# A minibinder for a Bacteroidales pyrophosphokinase

The target was 2-amino-4-hydroxy-6-hydroxymethyldihydropteridine pyrophosphokinase, an enzyme of folate synthesis, from a Bacteroidales bacterium. The sequence used may represent one domain of it.

Target sequence: MIFLLLGSNLGDRAANLAGARERLYERLVFEYFEYDESPKVYFSPEVKSEAVGFEGPFFLNQIVVFEELRISPLELLDVCQEIEVEMGREAHQAEYDDEDRRIYKDRIIDIDILAFDEIESDTKRLTLPHPQVWSRPFVMEIAALLPEEIFKHFQTIVNN

Starting binder, 67 residues: MMKEIIKDLSEEEREEFKKFRRKNAAEGARLFFELMDEKGGEKSSEEILKEVLEIIKKEFLEVIKKR

Folding the sequences together gives this model.
């Protein structure tokens, strides 16, 4: 079960979230659809959150859940990054301050992989579960708005 | 669900329909979310996807009929 966090704080934020989930569904359901079965998909409501780490407009966020995908976590990361570029984000490169913390900026769209099944990763390219799950209270708050069984599964993956 | 949608297509038409779906994937995804907004309180995402695929199949059949 794969959990993605969508975020936008520039332009028409709702339209940006819609564009991102449409591109995700296109690429992950229609383009990767090799067999007679398609993955079940779940969506949280769109939820407002404050910009963190800088002064800026609020974010509109949504969690998108795919029950299963036939791609690897790194392949999914590539898809997410390609969608971000297509929607007008510059080539993905993290910026850091003097304390080696990631600097967050205004974005048309940001797509983070929160969890990919029960996979744990701690590489420079991909950290799973995503640190935001614990460092940003709004992530768990949005996840709690998913169907009860989906939320319980998410908590199992990311908690102790 | 796909087996049911394609059961009346020949083997050649099934391969052509697969290519047609991939070529029209953006329309398929857009239709999916339009129908989810309209009917999502009444129908599951699987039921909505089946409706989208039936629409895409009808478009496909119109295209090959005109050849």
């Amino acid at each position: 079960m794969i959990f993605l966090l969508l975020g936008s704080n520039l332009g028409d934020r709702a339209a940006n979230l819609a564009g991102a989930r449409e591109r995700l569904y296109e690429r992950l359901v229609f383009e990767y659809f090799e067999y007679d079965e398609s993955p079940k998909v779940y969506f949280s409501p769109e939820v407002k959150s404050e910009a963190v780490g800088f002064e800026g407009p609020f974010f509109l966020n949504q969690i998108v859940v795919f029950e299963e995908l036939r791609i690897s976590p790194l392949e999914l990361l590539d898809v997410c990054q390609e969608i971000e570029v297509e929607m007008g984000r510059e080539a993905h490169q993290a910026e850091y301050d003097d304390e080696d913390r990631r600097i967050y900026k205004d974005r048309i769209i940001d797509i983070d992989i929160l969890a990919f099944d029960e996979i744990e990763s701690d590489t420079k390219r991909l950290t799973l579960p995503h640190p935001q799950v614990w460092s940003r209270p709004f992530v768990m708050e949005i996840a709690a708005l998913l169907p009860e069984e989906i939320f319980k599964h998410f908590q199992t993956i990311v908690n102790n | 669900m796909m087996k049911e949608i394609i059961k009346d297509l020949s083997e050649e038409e099934r391969e052509e329909f697969k290519k047609f779906r991939r070529k029209n994937a953006a329309e398929g995804a857009r239709l999916f979310f339009e129908l989810m907004d309209e009917k999502g309180g009444e129908k599951s995402s699987e039921e909505i996807l089946k409706e989208v695929l039936e629409i895409i199949k009808k478009e496909f059949l119109e295209v090959i009929k005109k050849r």

The site ran along a target helix, through a loop and into a strand, mixing aromatic rings with charged side chains. The binder's first helix met the loop at target Phe33 and Asp36. Its second lay against target Arg21, Glu22, Tyr25, Glu26, Phe30 and Phe43, and its third reached target Tyr25, Phe30, Lys40 and Val41.

Every structure and binding outcome here was predicted by computation, and none was measured. In each round, a script made substitutions in the best design so far, which I'll call the template.

1. The first round changed alanine 29 to aspartate, phenylalanine 32 to leucine and valine 52 to isoleucine, and the result was a large loss in predicted binding. In the template's second helix, Ala29 had rested against target Glu22, Tyr25 and Glu26, and Phe32 against target Tyr25. Val52, in its third helix, had only grazed target Phe30. The variant could not be placed reliably. An aspartate between two glutamates looked unfavorable, but the three effects could not be separated.

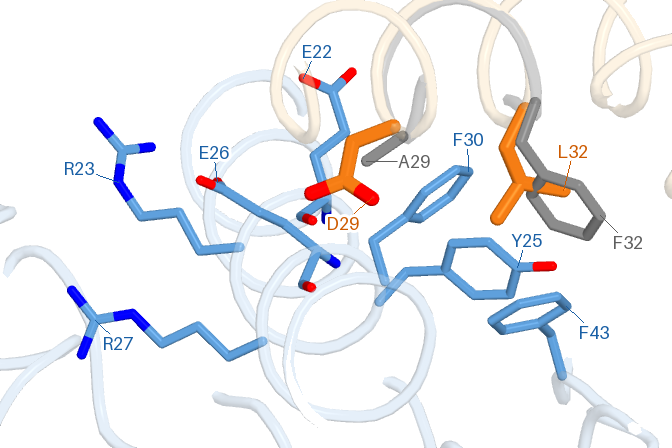
Alanine 29 to aspartate and phenylalanine 32 to leucine, overlaid on the earlier pose, with old side chains gray, new ones orange, and target residues including Glu22, Tyr25 and Glu26 blue. Throughout, dashed lines are the polar contacts of just the one model drawn; a bond that most other predictions lack is treated as absent in the text.

2. Glutamate 46 to glutamine, in the third helix, gave what was predicted to be a better binder, and it became the template. The glutamine kept the glutamate's contact with target Lys40 and added a hydrogen bond to the backbone of target Ser38. An amide can donate a hydrogen bond where a carboxylate cannot, which may have outweighed the contacts lost between binder Lys3 and target Asp36, and between binder Ala29 and target Tyr25.

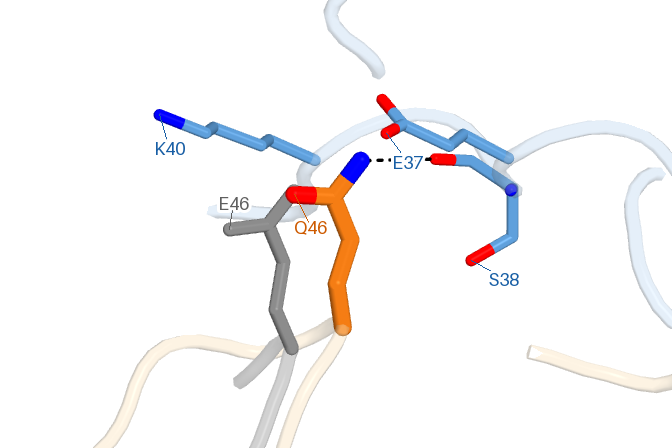
Glutamate 46 to glutamine, beside target Glu37, Ser38 and Lys40.

3. If I had to sum up the prediction for leucine 53 to lysine in a word, it'd be worse. This third-helix leucine had leaned on target Phe33. The lysine instead met target Tyr35 and formed a salt bridge with target Asp36, while binder Arg21 paired with target Glu34. Exposed salt bridges apparently did not repay the loss of hydrophobic packing, and the leucine stayed.

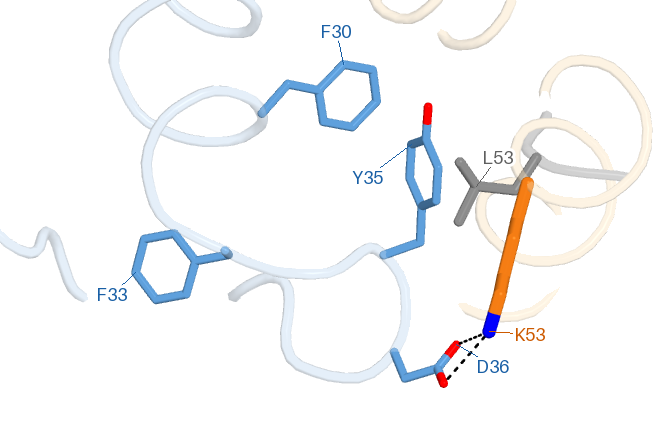
Leucine 53 to lysine, with target Phe30, Phe33, Tyr35 and Asp36.

4. With methionine 36 to glutamate, the computed affinity stayed about where it had been. The methionine, in the second helix, had packed against target Phe43, which the glutamate hardly reached. Binder Phe32 picked up that ring and binder Ala29 regained target Tyr25, perhaps making up the difference. The template kept its methionine.

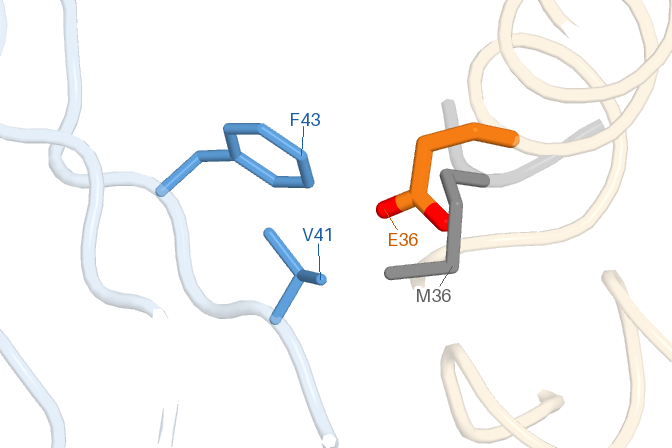
Methionine 36 to glutamate, near target Val41 and Phe43.

5. A variant combining methionine 2 to isoleucine, alanine 29 to histidine and leucine 49 to phenylalanine was expected to come out far behind the template. Binder Met2 had touched target Phe33 and Tyr35, binder Ala29 target Glu22 and Glu26, and binder Leu49 target Phe30 and Phe33. No dependable arrangement of the complex emerged afterward. Either new ring could have crowded the interface, though this round singled out neither.

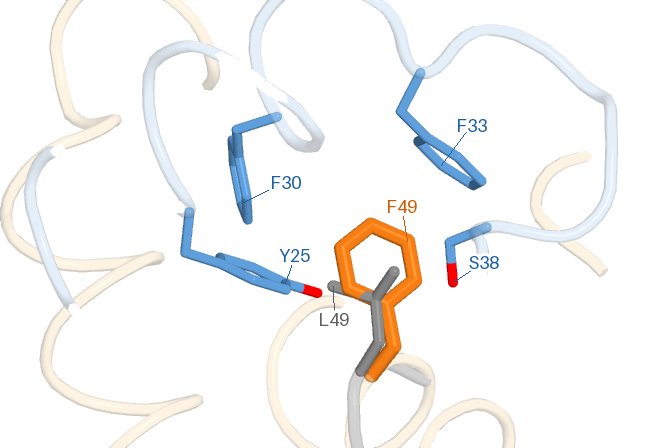
Leucine 49 to phenylalanine, overlaid on the earlier pose, with target Tyr25, Phe30, Phe33 and Ser38.

6. Alanine 29 to phenylalanine left the binder, as modelled, holding the target far less tightly. The alanine's methyl group had fitted against target Glu22 and Glu26, and with the ring there, the binder found no convincing position. Because this substitution came alone, it pointed directly to position 29, where the two helices probably lay too close to admit a bulky group.

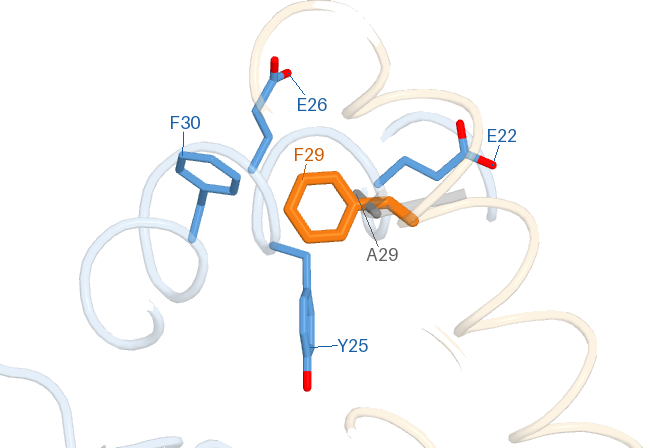
Alanine 29 to phenylalanine, facing target Glu22, Tyr25, Glu26 and Phe30.

7. Binding was next computed for methionine 2 to leucine, and the result was parity with the template. From the first helix, the methionine had contacted target Phe33 and Tyr35. The leucine kept Tyr35, gave up Phe33 and made a backbone hydrogen bond to target Asp36, while binder Ala29 recovered target Tyr25. It seemed an even trade between similar hydrophobic residues, and it was not carried forward.

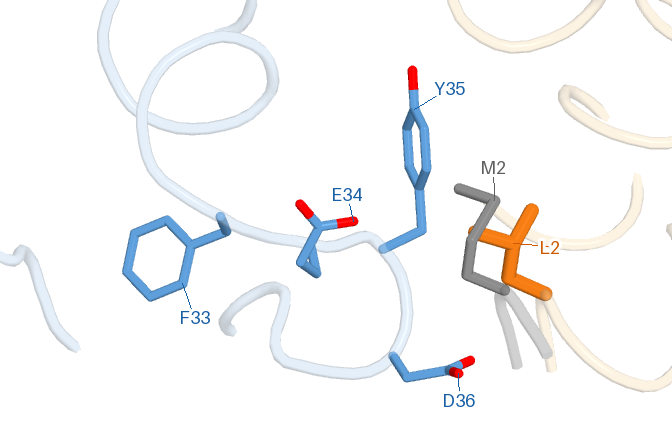
Methionine 2 to leucine, alongside target Phe33, Glu34, Tyr35 and Asp36.

8. Alanine 29 to serine gave a binder predicted to be on par with the template. The serine preserved the contacts with target Glu22 and Glu26, reached target Phe30, and hydrogen-bonded to the backbone of Glu26. It was evidently small enough to fit, but the new bond may only have repaid the cost of taking a hydroxyl out of water. The alanine remained.

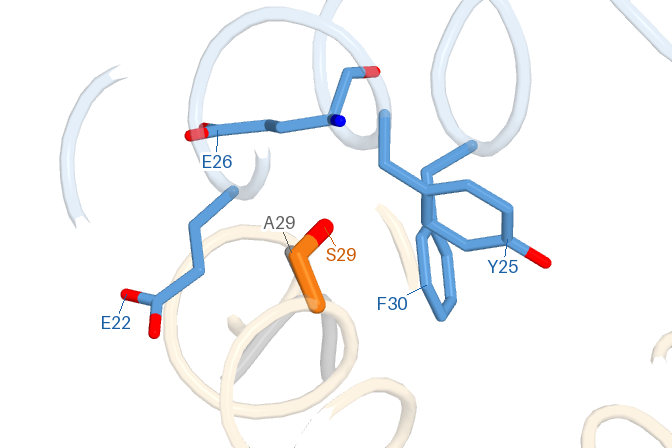
Alanine 29 to serine, with target Glu22, Tyr25, Glu26 and Phe30.

9. For phenylalanine 33 to glutamate, the prediction in a word was better, and this variant became the template. The second-helix ring had lain against target Arg21, Glu22, Tyr25 and Phe43. The glutamate packed against target Ala18, Glu22 and Tyr25 and formed a salt bridge with target Arg21, so matching that positive charge plausibly drove the gain. Elsewhere, binder Lys3, Ala29 and Phe32 gained target Asp36, Tyr25 and Phe30, respectively, while binder Ala25 lost target Glu26.

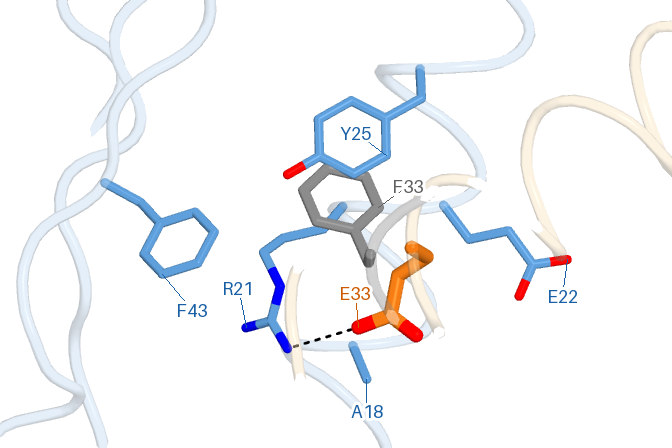
Phenylalanine 33 to glutamate, among target Ala18, Arg21, Glu22, Tyr25 and Phe43.

10. With leucine 53 to isoleucine, the predicted affinity held roughly steady. In this template the leucine only brushed target Phe30, and so did the isoleucine, as suited an exchange that conserved size and hydrophobicity. A salt bridge between binder Arg22 and target Glu34 disappeared without evident cost. The template was unchanged.

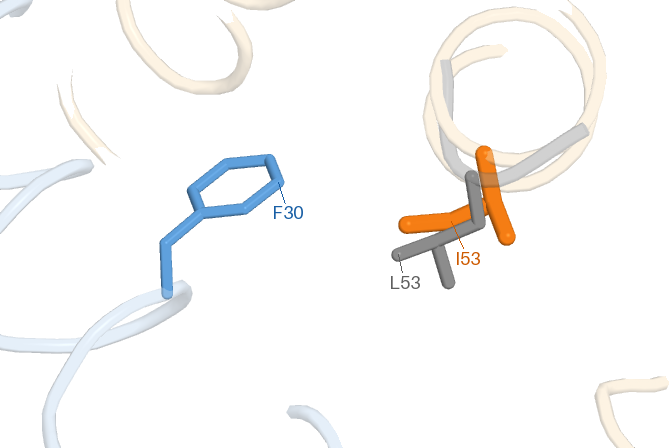
Leucine 53 to isoleucine, near target Phe30.

11. Phenylalanine 32 to histidine was expected to finish far behind the template. The phenylalanine had nestled among target Tyr25, Phe30 and Val41, whereas the histidine variant had no trustworthy placement. Histidine is also aromatic, but it is smaller and much more polar, and it probably made a poor partner for this hydrophobic patch.

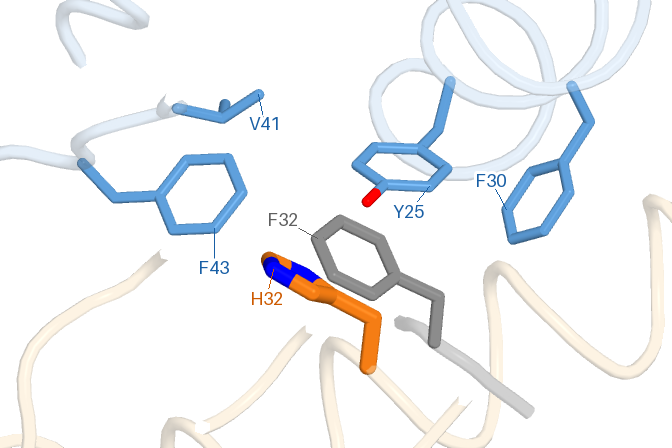
Phenylalanine 32 to histidine, with target Tyr25, Phe30, Val41 and Phe43.

12. Leucine 49 to proline left the binder with a far weaker predicted grip. The leucine had contacted target Val29, Phe30 and Ser38, and after the substitution the complex was too uncertain to interpret. Proline lacks the backbone amide hydrogen that a helix relies on, so it may have distorted the third helix as well as removing the leucine's packing.

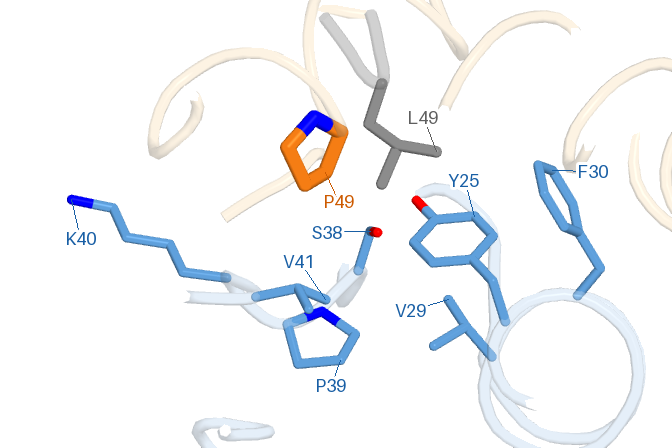
Leucine 49 to proline, with target residues including Val29, Phe30 and Ser38.

13. When binding was modelled for arginine 22 to lysine, the result was about equal to the template. The arginine, in the second helix, had both packed against target Glu34 and formed a salt bridge with it. The lysine kept just the salt bridge, suggesting that either positive side chain could serve. The arginine was retained.

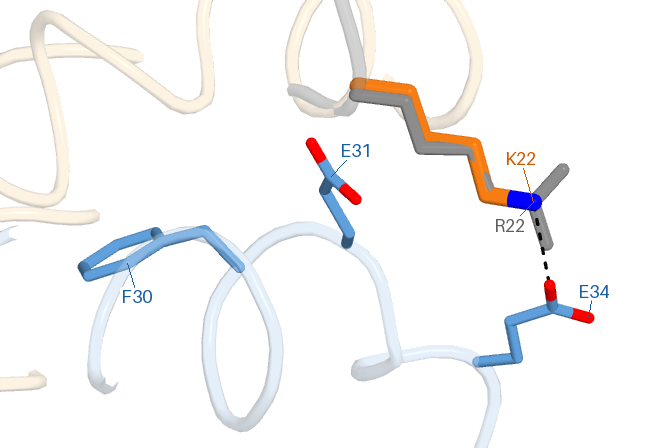
Arginine 22 to lysine, beside target Phe30, Glu31 and Glu34.

14. Isoleucine 6 to glutamine, arginine 21 to isoleucine and lysine 43 to leucine together gave a binder predicted to be better, and all three entered the template. In the second helix, binder position 21 traded a hydrogen bond to the backbone of target Phe33 for packing against that residue. First-helix position 6 went from no lasting contact to skimming target Asp36, and the binder's loop position 43 had no lasting contact before or after. Binder Arg22 also gained target Glu31, while binder Lys3 lost target Asp36. Hydrophobic packing by Ile21 offered one explanation, but no variant isolated it.

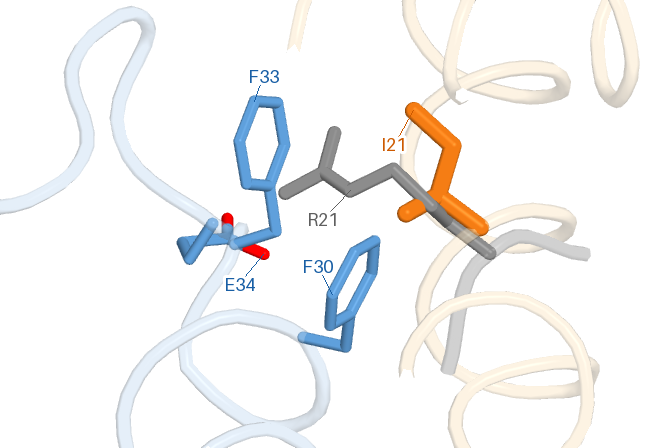
Arginine 21 to isoleucine, with target Phe30, Phe33 and Glu34.

15. My one word for the computed effect of aspartate 37 to glycine, glutamate 54 to leucine and lysine 66 to serine would be neutral. Second-helix Asp37 had made a glancing contact with target Arg21, which the glycine lacked. The other two positions, in the third helix, had no consistent target contact in either design. So little changed at the interface that a tie made sense, and none was kept.

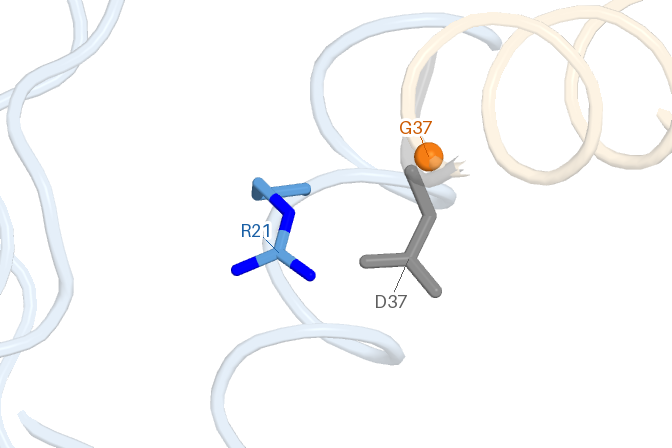
Aspartate 37 to glycine, near target Arg21.

16. With alanine 29 to lysine, the predicted affinity fell sharply. The alanine had been enclosed by target Glu22, Tyr25, Glu26 and Phe30, and the lysine variant could not be positioned with any certainty. A positive charge might have seemed a natural match for two glutamates. Taken with the phenylalanine and serine results, however, this suggested that size mattered more than charge here.

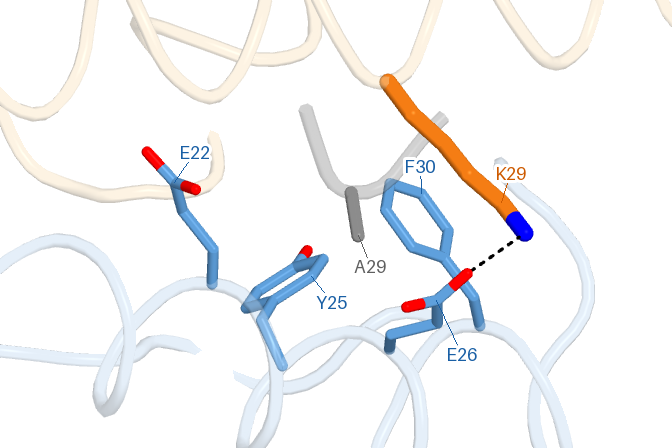
Alanine 29 to lysine, facing target Glu22, Tyr25, Glu26 and Phe30.

17. Leucine 49 to valine was expected to come out behind the template. The leucine had rested on target Phe30, while the valine met target Ser38 instead. Valine is shorter and less suited to a helix, so hydrophobicity alone apparently did not suffice without the reach to meet that ring. The template kept its leucine.

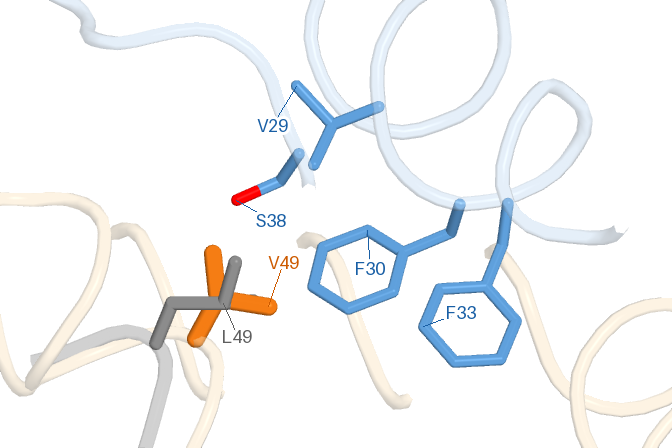
Leucine 49 to valine, with target Val29, Phe30, Phe33 and Ser38.

18. Glutamate 33 to phenylalanine, restoring the original residue, left the binder less tightly bound in the prediction and was not adopted. The ring regained target Phe43 but gave up target Ala18 and the salt bridge with target Arg21. Binder Ile21, Ala25 and Leu49 gained target Phe30, Glu26 and Tyr25, respectively, while binder Met2, Arg22 and Phe32 lost target Asp36, Glu31 and Phe30. The reversal supported the inference from round 9 that a charge partner suited this spot better than a ring.

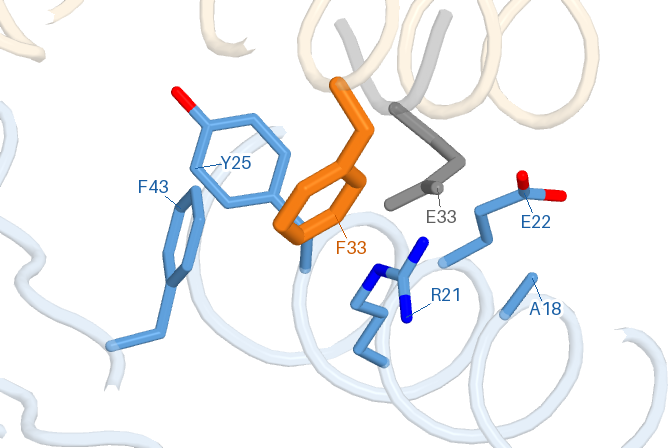
Glutamate 33 to phenylalanine, among target Ala18, Arg21, Glu22, Tyr25 and Phe43.

The best design overall came from round 14. It carried Gln6, Ile21, Glu33, Leu43 and Gln46, had a confidently modelled interface, and was predicted to bind far better than the starting design.

Final binder: MMKEIQKDLSEEEREEFKKFIRKNAAEGARLFEELMDEKGGELSSQEILKEVLEIIKKEFLEVIKKR

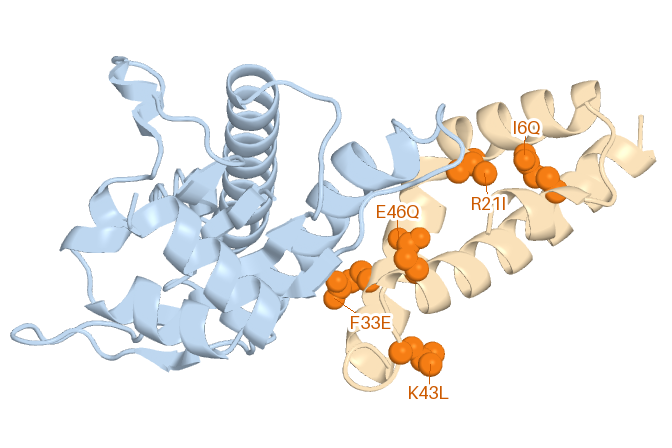
The whole final complex, with the target pale blue, the binder pale orange, and side chains that differ from the start as orange spheres.

So what did this target want from a binder? The predictions favored a hydrophobic center, with binder Phe32 against target Tyr25, Phe30 and Val41, and binder Leu49 reaching target Phe30. Beside it, they favored a very small side chain at binder position 29, either alanine or serine, against the target helix.

Around that center, they favored specific polar partners: glutamate at binder position 33 for target Arg21, and glutamine at position 46 for the backbone of target Ser38. Hydrophobic binder residues Met2, Ile21 and Leu53 gathered around target Phe33, although Ile21 was favored only as part of a combination. There was latitude for similar residues at binder positions 2, 22 and 53, and even for glutamate at 36.

The predictions argued against bulk at binder position 29, histidine at 32, proline or valine at 49, and lysine at 53. On the whole, they favored adding polar contacts where the close hydrophobic fit stayed intact.